# A minibinder against a MarR family regulator

The target was a MarR family transcriptional regulator with acetyltransferase activity from Pseudomonadota, possibly represented here by a single domain. Its binding site spanned several helices and adjoining loops, combining a nonpolar patch with serines and basic side chains.

Target sequence: MSPDPSLVEAIRTVSREMVRELGFMGGNFAGTDLSPSAVHALIEIERGGITARDLGARLHLEKSSVSRMLRKLVQSGDVGEAVSEHDARVKRLFLTPAGKKRVAGIHAFARAQVMEALGRLARGQDRIVLDGMRLYTAALKQR

Starting binder, 82 residues: SGGDAAERAENTAQDIKLYEKLIALLKKLIENGTPIESVDPEEQFALADLRAEDEDDEDSEEVKALLREAKALLAEFMKQNQ

The binder's first helix lay against target Lys63, Ser64 and Arg68. Its second helix crossed target Val19, Phe24, Met25 and Pro36, with an acidic loop at either end facing basic residues. All structures and outcomes below reflect a computed view of the interface, not laboratory measurement. Each step altered the current lead, the best design up to that point.

## Step 1: Phe45→Val

The predicted verdict on Phe45→Val was an equivalent binder. In the second helix, phenylalanine had rested against target Phe24, Pro36, Ser37 and His40, whereas valine reached only Phe24. The ring's extra packing apparently contributed little by itself. The starting design remained the lead.

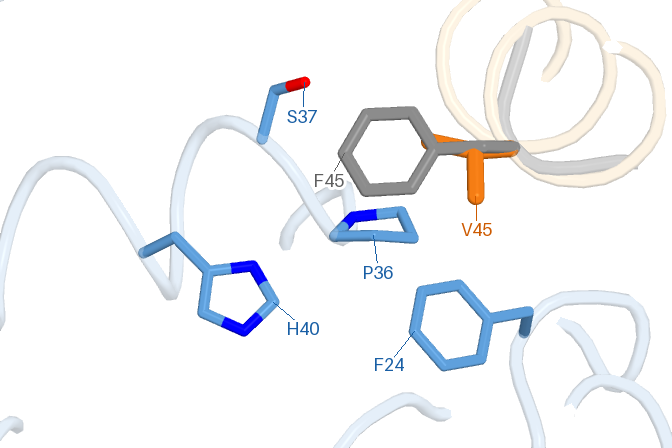
Phe45→Val, with the old side chain in gray, the new one in orange, and target Phe24, Pro36, Ser37 and His40 in blue. Only one of the repeated predictions is pictured each time, with dashes for its possible hydrogen bonds; the text follows the consensus of the predictions, so the two can differ.

## Step 2: Ser38→Lys, Ala48→Gly and Arg51→Met

Versus the current lead, the variant with Ser38→Lys, Ala48→Gly and Arg51→Met was expected to bind equally well. Loop position 38 still grazed target Arg16. In the second helix, glycine loosened the packing on target Pro36, and methionine replaced a hydrogen bond to the target Met25 backbone with packing. Binder Gln44 gained a hydrogen bond to the target Arg16 backbone, while binder Met78 left Met25. These changes may have canceled, and none was kept.

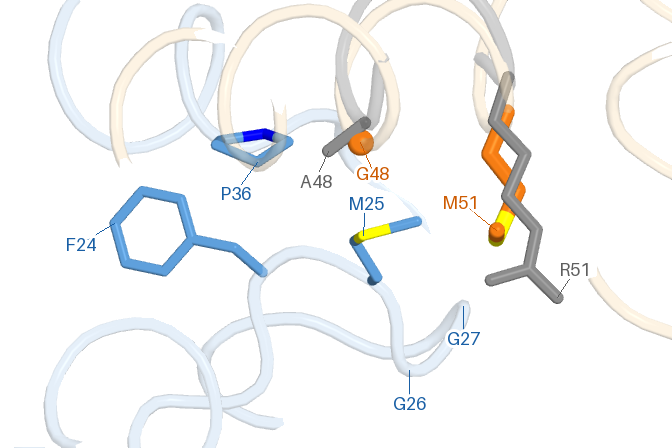
Ala48→Gly and Arg51→Met beside target Phe24, Met25, Gly26, Gly27 and Pro36.

## Step 3: Glu53→Gln

Toward this target, Glu53→Gln was modeled to bind as well as the current lead. This loop residue lost its salt bridge to target Arg68 but still leaned against it. Binder Asp15 and Asp59 also paired with that arginine, perhaps making the charge redundant. Glutamate stayed.

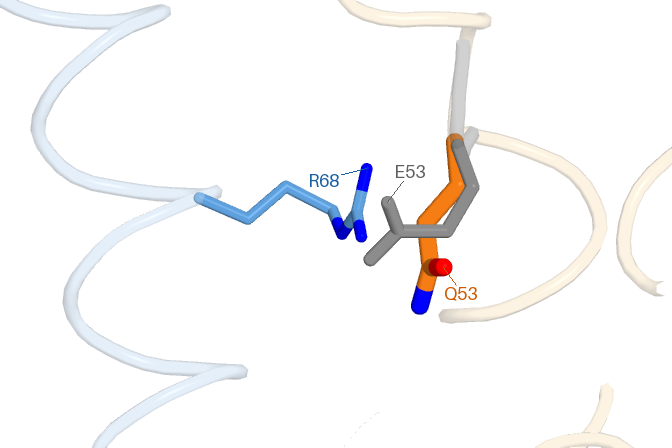
Glu53→Gln beside target Arg68.

## Step 4: Phe45→Tyr

For Phe45→Tyr, the computed verdict was an improved binder. The ring kept its place against target Phe24, Pro36, Ser37 and His40 and added hydrogen bonds to His40 and the Ser37 backbone. Tyrosine's hydroxyl probably suited the polar edge of this pocket, which neither phenylalanine nor valine could satisfy. This variant became the lead.

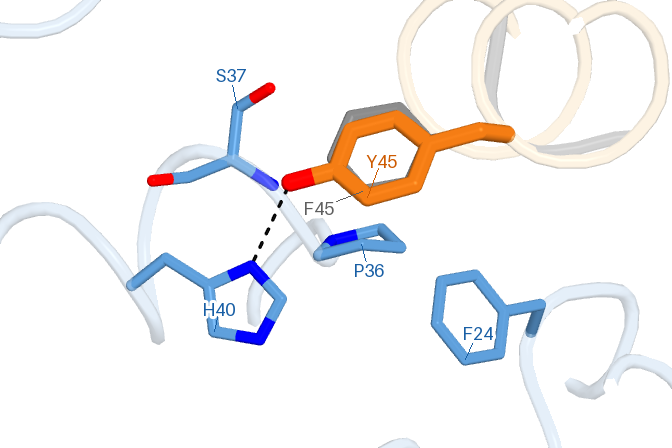
Phe45→Tyr among target Phe24, Pro36, Ser37 and His40.

## Step 5: Ser38→Leu

Compared with the current lead, Ser38→Leu was predicted to be an equally good binder. Both side chains merely brushed target Arg16, so the added nonpolar bulk seemingly found little to cover. Serine was retained.

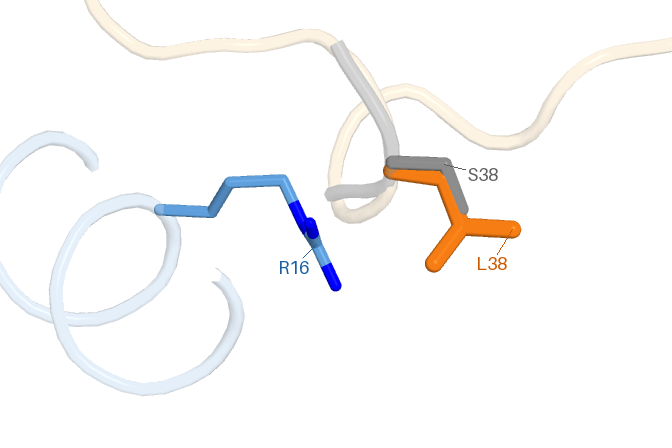
Ser38→Leu near target Arg16.

## Step 6: Pro41→Ile, Leu47→Tyr and Asp49→His

Against the target, Pro41→Ile, Leu47→Tyr and Asp49→His gave a far worse predicted binder than the current lead. Along the second helix, Pro41 had contacted target Ser15, Arg16 and Val19, Leu47 had covered target Met25, and Asp49 had hydrogen-bonded to target Ser35 and Ser37. The variant could not be placed reliably, so its contacts were unknown and no single mutation could be blamed. It was dropped.

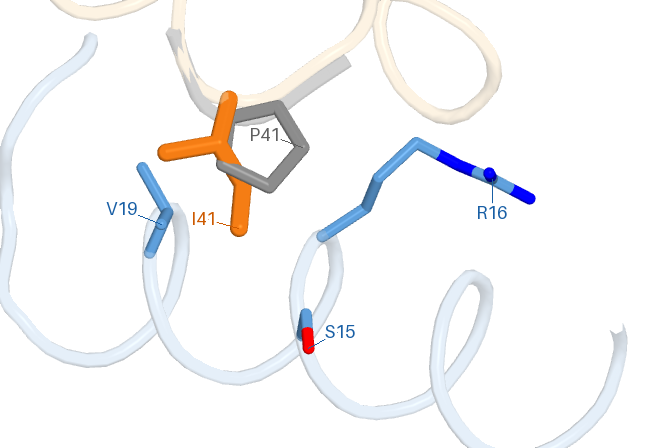
Pro41→Ile with target Ser15, Arg16 and Val19.

## Step 7: Glu37→Gln, Asp40→Gly and Asp49→His

The modeled verdict on Glu37→Gln, Asp40→Gly and Asp49→His was a severely impaired binder. Loop residue 37 kept its backbone hydrogen bond to target Arg16, but glycine at 40 forfeited the salt bridge to target Arg12. Histidine at 49 still bonded to the target Ser37 side chain, while losing its backbone and Ser35. Removing acidic groups opposite a basic surface was a plausible cause, and the set was rejected.

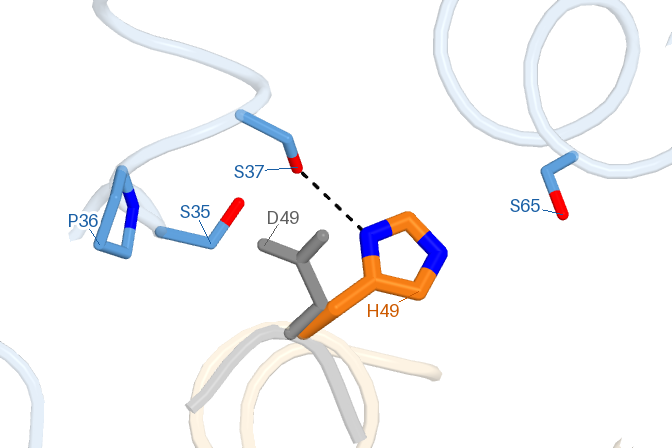
Asp49→His with target Ser35, Pro36, Ser37 and Ser65.

## Step 8: Asp49→Glu

Relative to the current lead, Asp49→Glu was expected to be the weaker binder. Glutamate preserved the hydrogen bonds to target Ser35 and Ser37 and added packing against Ser37, but binder Tyr45 lost both its packing and its hydrogen bond with target His40. The extra methylene may have disturbed this neighbor a helical turn away, despite the conserved charge. Aspartate stayed.

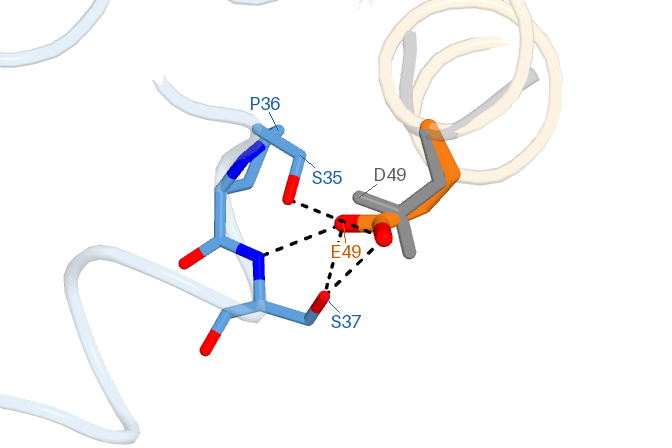
Asp49→Glu beside target Ser35, Pro36 and Ser37.

## Step 9: Asp15→Lys

For this target, Asp15→Lys was computed to be a far worse binder than the current lead. From the first helix, aspartate had formed a hydrogen bond to target Ser64 and a salt bridge to Arg68. With lysine, no dependable bound arrangement emerged, plausibly because like charges now faced each other. The mutation was discarded.

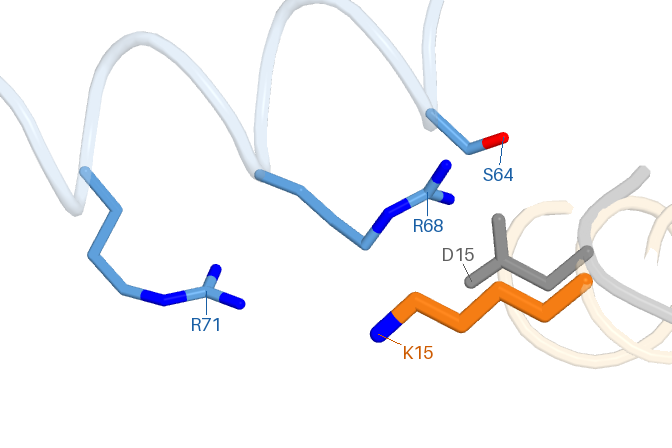
Asp15→Lys with target Ser64, Arg68 and Arg71.

## Step 10: Leu18→Ala

Leu18→Ala was rated an equivalent binder in the prediction. This first-helix leucine had only skimmed target Ser65, and alanine made no consistent contact, while binder Asp49 gained packing against target Ser35. The position appeared peripheral, and the lead was unchanged.

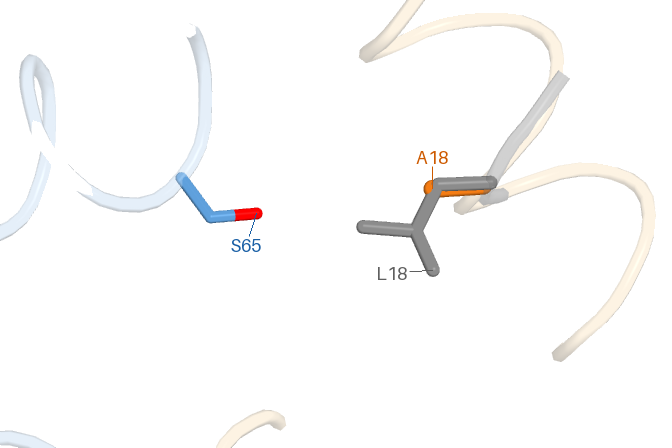
Leu18→Ala near target Ser65.

## Step 11: Glu42→Asp

Versus the current lead, Glu42→Asp was expected to bind about equally well. Neither acid engaged the target steadily from this second-helix position, so shortening the side chain presumably had little to disrupt. Glutamate was kept.

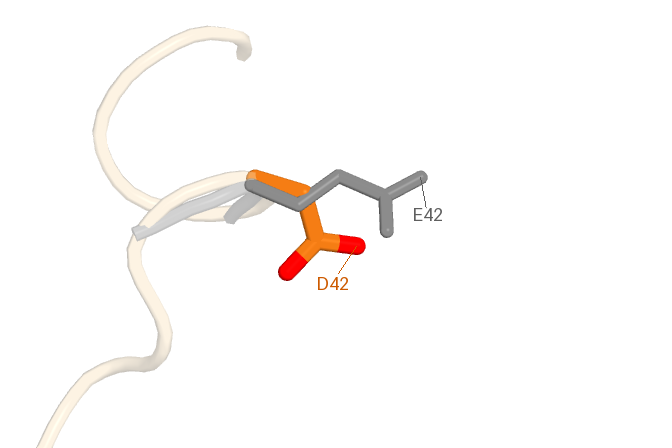
Glu42→Asp, with no target residue close enough to be drawn.

## Step 12: Asn11→Trp, Asp54→Pro and Asp59→Asn

Toward the target, the variant with Asn11→Trp, Asp54→Pro and Asp59→Asn was predicted to bind far worse than the current lead. Tryptophan lay against target Arg71, whereas asparagine had met Ser64. Loop positions 54 and 59 lost their salt bridges to target Lys72 and Arg68, respectively. Binder Glu7 also separated from target Lys63, and binder Gln14 lost its bond to the Ser64 backbone. The bulky indole may have displaced the first helix while the loop lost its attraction, but these effects could not be separated. None of the mutations was kept.

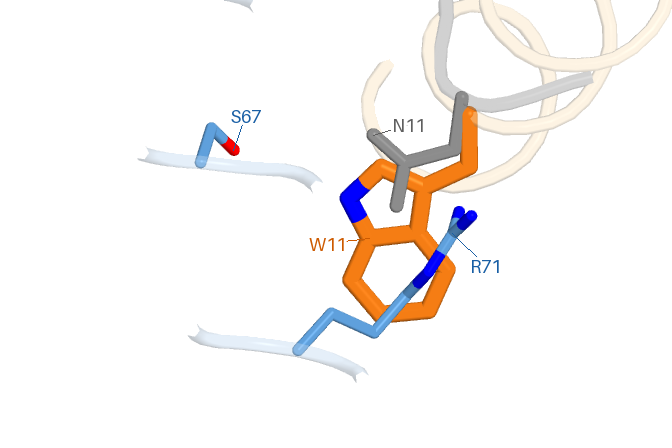
Asn11→Trp near target Ser67 and Arg71, with the old binder laid onto the new pose.

## Step 13: Tyr45→Thr, Leu47→Trp and Glu53→Tyr

The computed verdict on Tyr45→Thr, Leu47→Trp and Glu53→Tyr was a greatly impaired binder. Threonine reached only target Phe24, giving up Pro36, Ser37 and His40. Tryptophan scarcely met target Met25, where leucine had packed. Tyrosine at 53 rested on target Arg68 without a salt bridge, although the backbone of binder Asp54 gained a hydrogen bond there. The losses probably added up, and the lead stood.

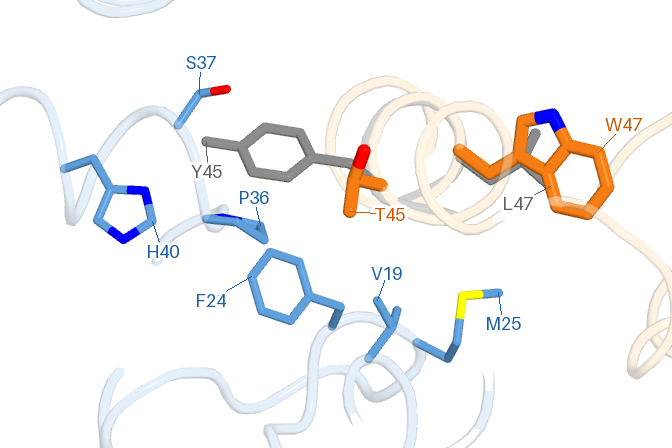
Tyr45→Thr and Leu47→Trp among target Val19, Phe24, Met25, Pro36, Ser37 and His40.

## Step 14: Leu47→Trp, Ala48→Leu and Arg51→Ile

Beside the current lead, the variant with Leu47→Trp, Ala48→Leu and Arg51→Ile was modeled as much the weaker binder. Leu47 and Ala48 had fitted against target Met25 and Pro36, respectively, while Arg51 lightly touched the target loop from Met25 to Gly27. The variant's position on the target was too uncertain to assign contacts, leaving crowding by the larger residues at 47 and 48 a conjecture. It was set aside.

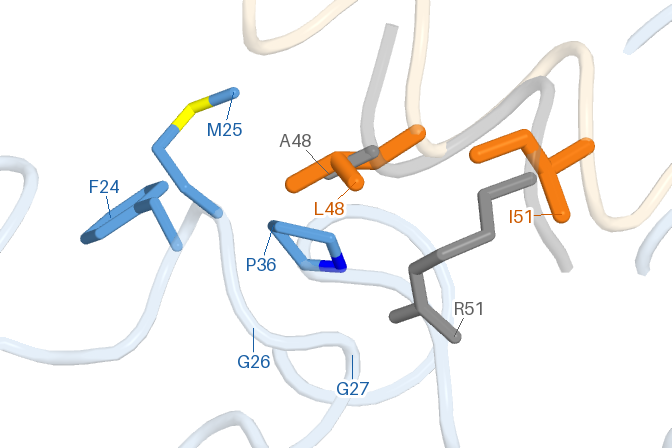
Ala48→Leu and Arg51→Ile with target Phe24, Met25, Gly26, Gly27 and Pro36.

## Step 15: Ala52→Lys

Against this target, Ala52→Lys was predicted to be a better binder than the current lead. At the end of the second helix, lysine retained alanine's packing on target Ser35 and its backbone hydrogen bond to target Lys72. It also lay against target Asp33 and hydrogen-bonded to the Gly27 backbone. Its long reach and terminal amine seemed to suit this loop, outweighing the loss of the bond from binder Tyr45 to the target Ser37 backbone. The mutation was carried forward.

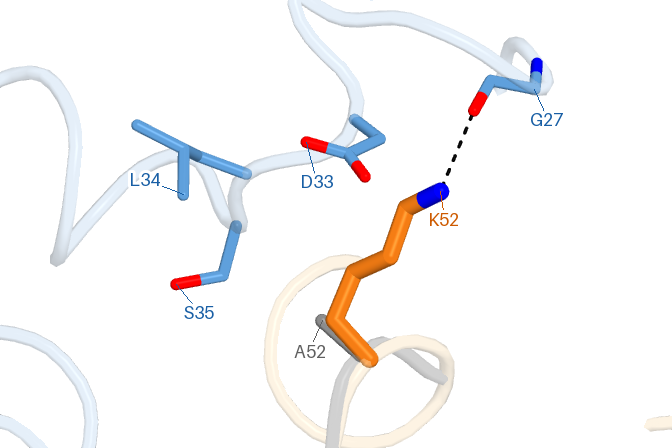
Ala52→Lys beside target Gly27, Asp33, Leu34 and Ser35.

## Step 16: Pro41→Leu

For Pro41→Leu, the predicted verdict was an impaired binder. Proline had nestled against target Ser15, Arg16 and Val19, but leucine met only Val19. Binder Glu7 and Asn11 lost their hold on target Lys63 and Ser64. New contacts from binder Tyr19, Lys21 and Asp49 to target Arg68, Glu62 and Ser35, respectively, did not compensate. Proline's compact ring, well suited to the start of a helix, may have helped seat the binder. It was retained.

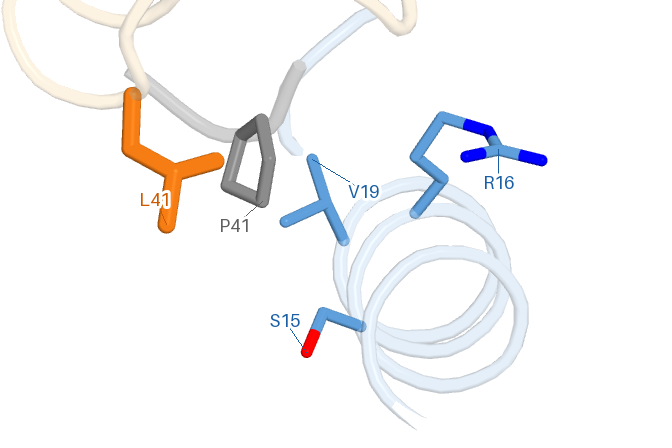
Pro41→Leu against target Ser15, Arg16 and Val19.

## Step 17: Glu37→Asp, Tyr45→Phe and Ala48→Gly

Versus the current lead, Glu37→Asp, Tyr45→Phe and Ala48→Gly were expected to give the weaker binder. Aspartate kept glutamate's contacts and added a salt bridge to target Arg20, and binder Glu53 gained packing on target Arg68. However, phenylalanine lost contact with target His40, and glycine only grazed target Phe24 and Pro36, where alanine had packed. The result agreed with a role for the tyrosine hydroxyl without isolating it. The lead was unchanged.

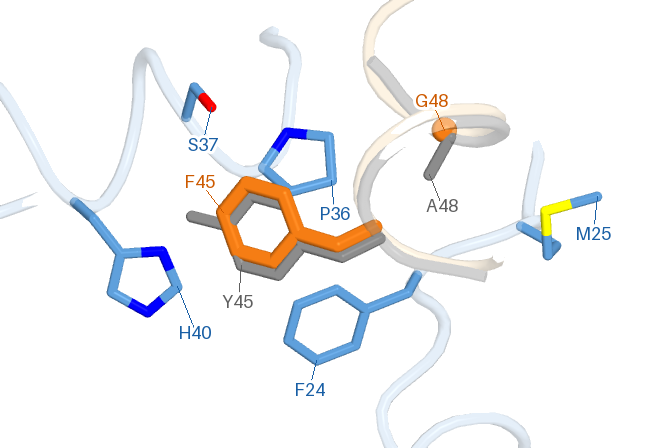
Tyr45→Phe and Ala48→Gly among target Phe24, Met25, Pro36, Ser37 and His40.

## Step 18: Ser38→Gln, Asp40→Glu and Asp59→Met

Toward the target, Ser38→Gln, Asp40→Glu and Asp59→Met produced a better computed binder than the current lead. Glutamine, like serine, hardly engaged target Arg16. Glutamate at 40 formed salt bridges to target Arg12 and Arg16, whereas the lead's aspartate had paired only with Arg12. Methionine surrendered the salt bridge to target Arg68, but binder Asp15 gained packing there, and the backbone of binder Glu37 bonded to target Arg20. The longer acid was a plausible contributor, though it was never tested alone. All three loop mutations were adopted.

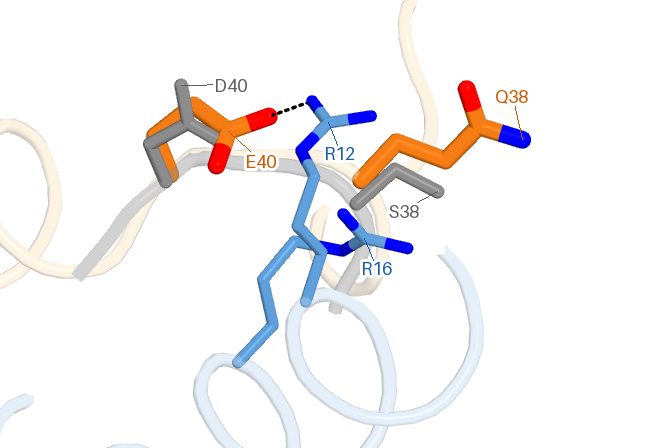
Asp40→Glu and Ser38→Gln near target Arg12 and Arg16.

## The final design

The best design carried Ser38→Gln, Asp40→Glu, Phe45→Tyr, Ala52→Lys and Asp59→Met. It was predicted to bind far better than the start, with a confidently modeled interface.

Final sequence: SGGDAAERAENTAQDIKLYEKLIALLKKLIENGTPIEQVEPEEQYALADLRKEDEDDEMSEEVKALLREAKALLAEFMKQNQ

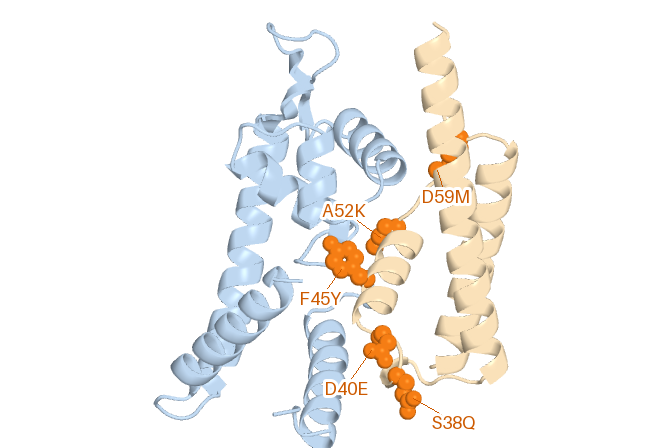
The final complex, with the target in pale blue, the binder in pale orange and side chains that differ from the start as orange spheres.

## What the predictions favored

The predictions favored a closely fitted second helix with well-placed polar groups. Single mutations supported tyrosine at 45, bonding to target His40, and lysine at 52, reaching target Gly27 and Asp33. They also favored proline over leucine at 41, and aspartate over glutamate at 49, opposite target Ser37. Leucine at 47 and alanine at 48 covered the nonpolar patch, and variants enlarging them fared badly, although always alongside other mutations.

Around that helix, the favored designs set acids against the target's basic residues: aspartate at 15 facing Arg68, glutamate at 40 facing Arg12 and Arg16, and aspartate at 54 facing Lys72. Evidence for the last two came only from combined mutations. Binder positions 18, 38 and 42 tolerated the substitutions tried, and the charge at 53 or 59 appeared dispensable.

The predictions argued against a positive charge at 15, extra bulk at 41 or 49, loss of the tyrosine hydroxyl at 45, and removal of several interface acids at once.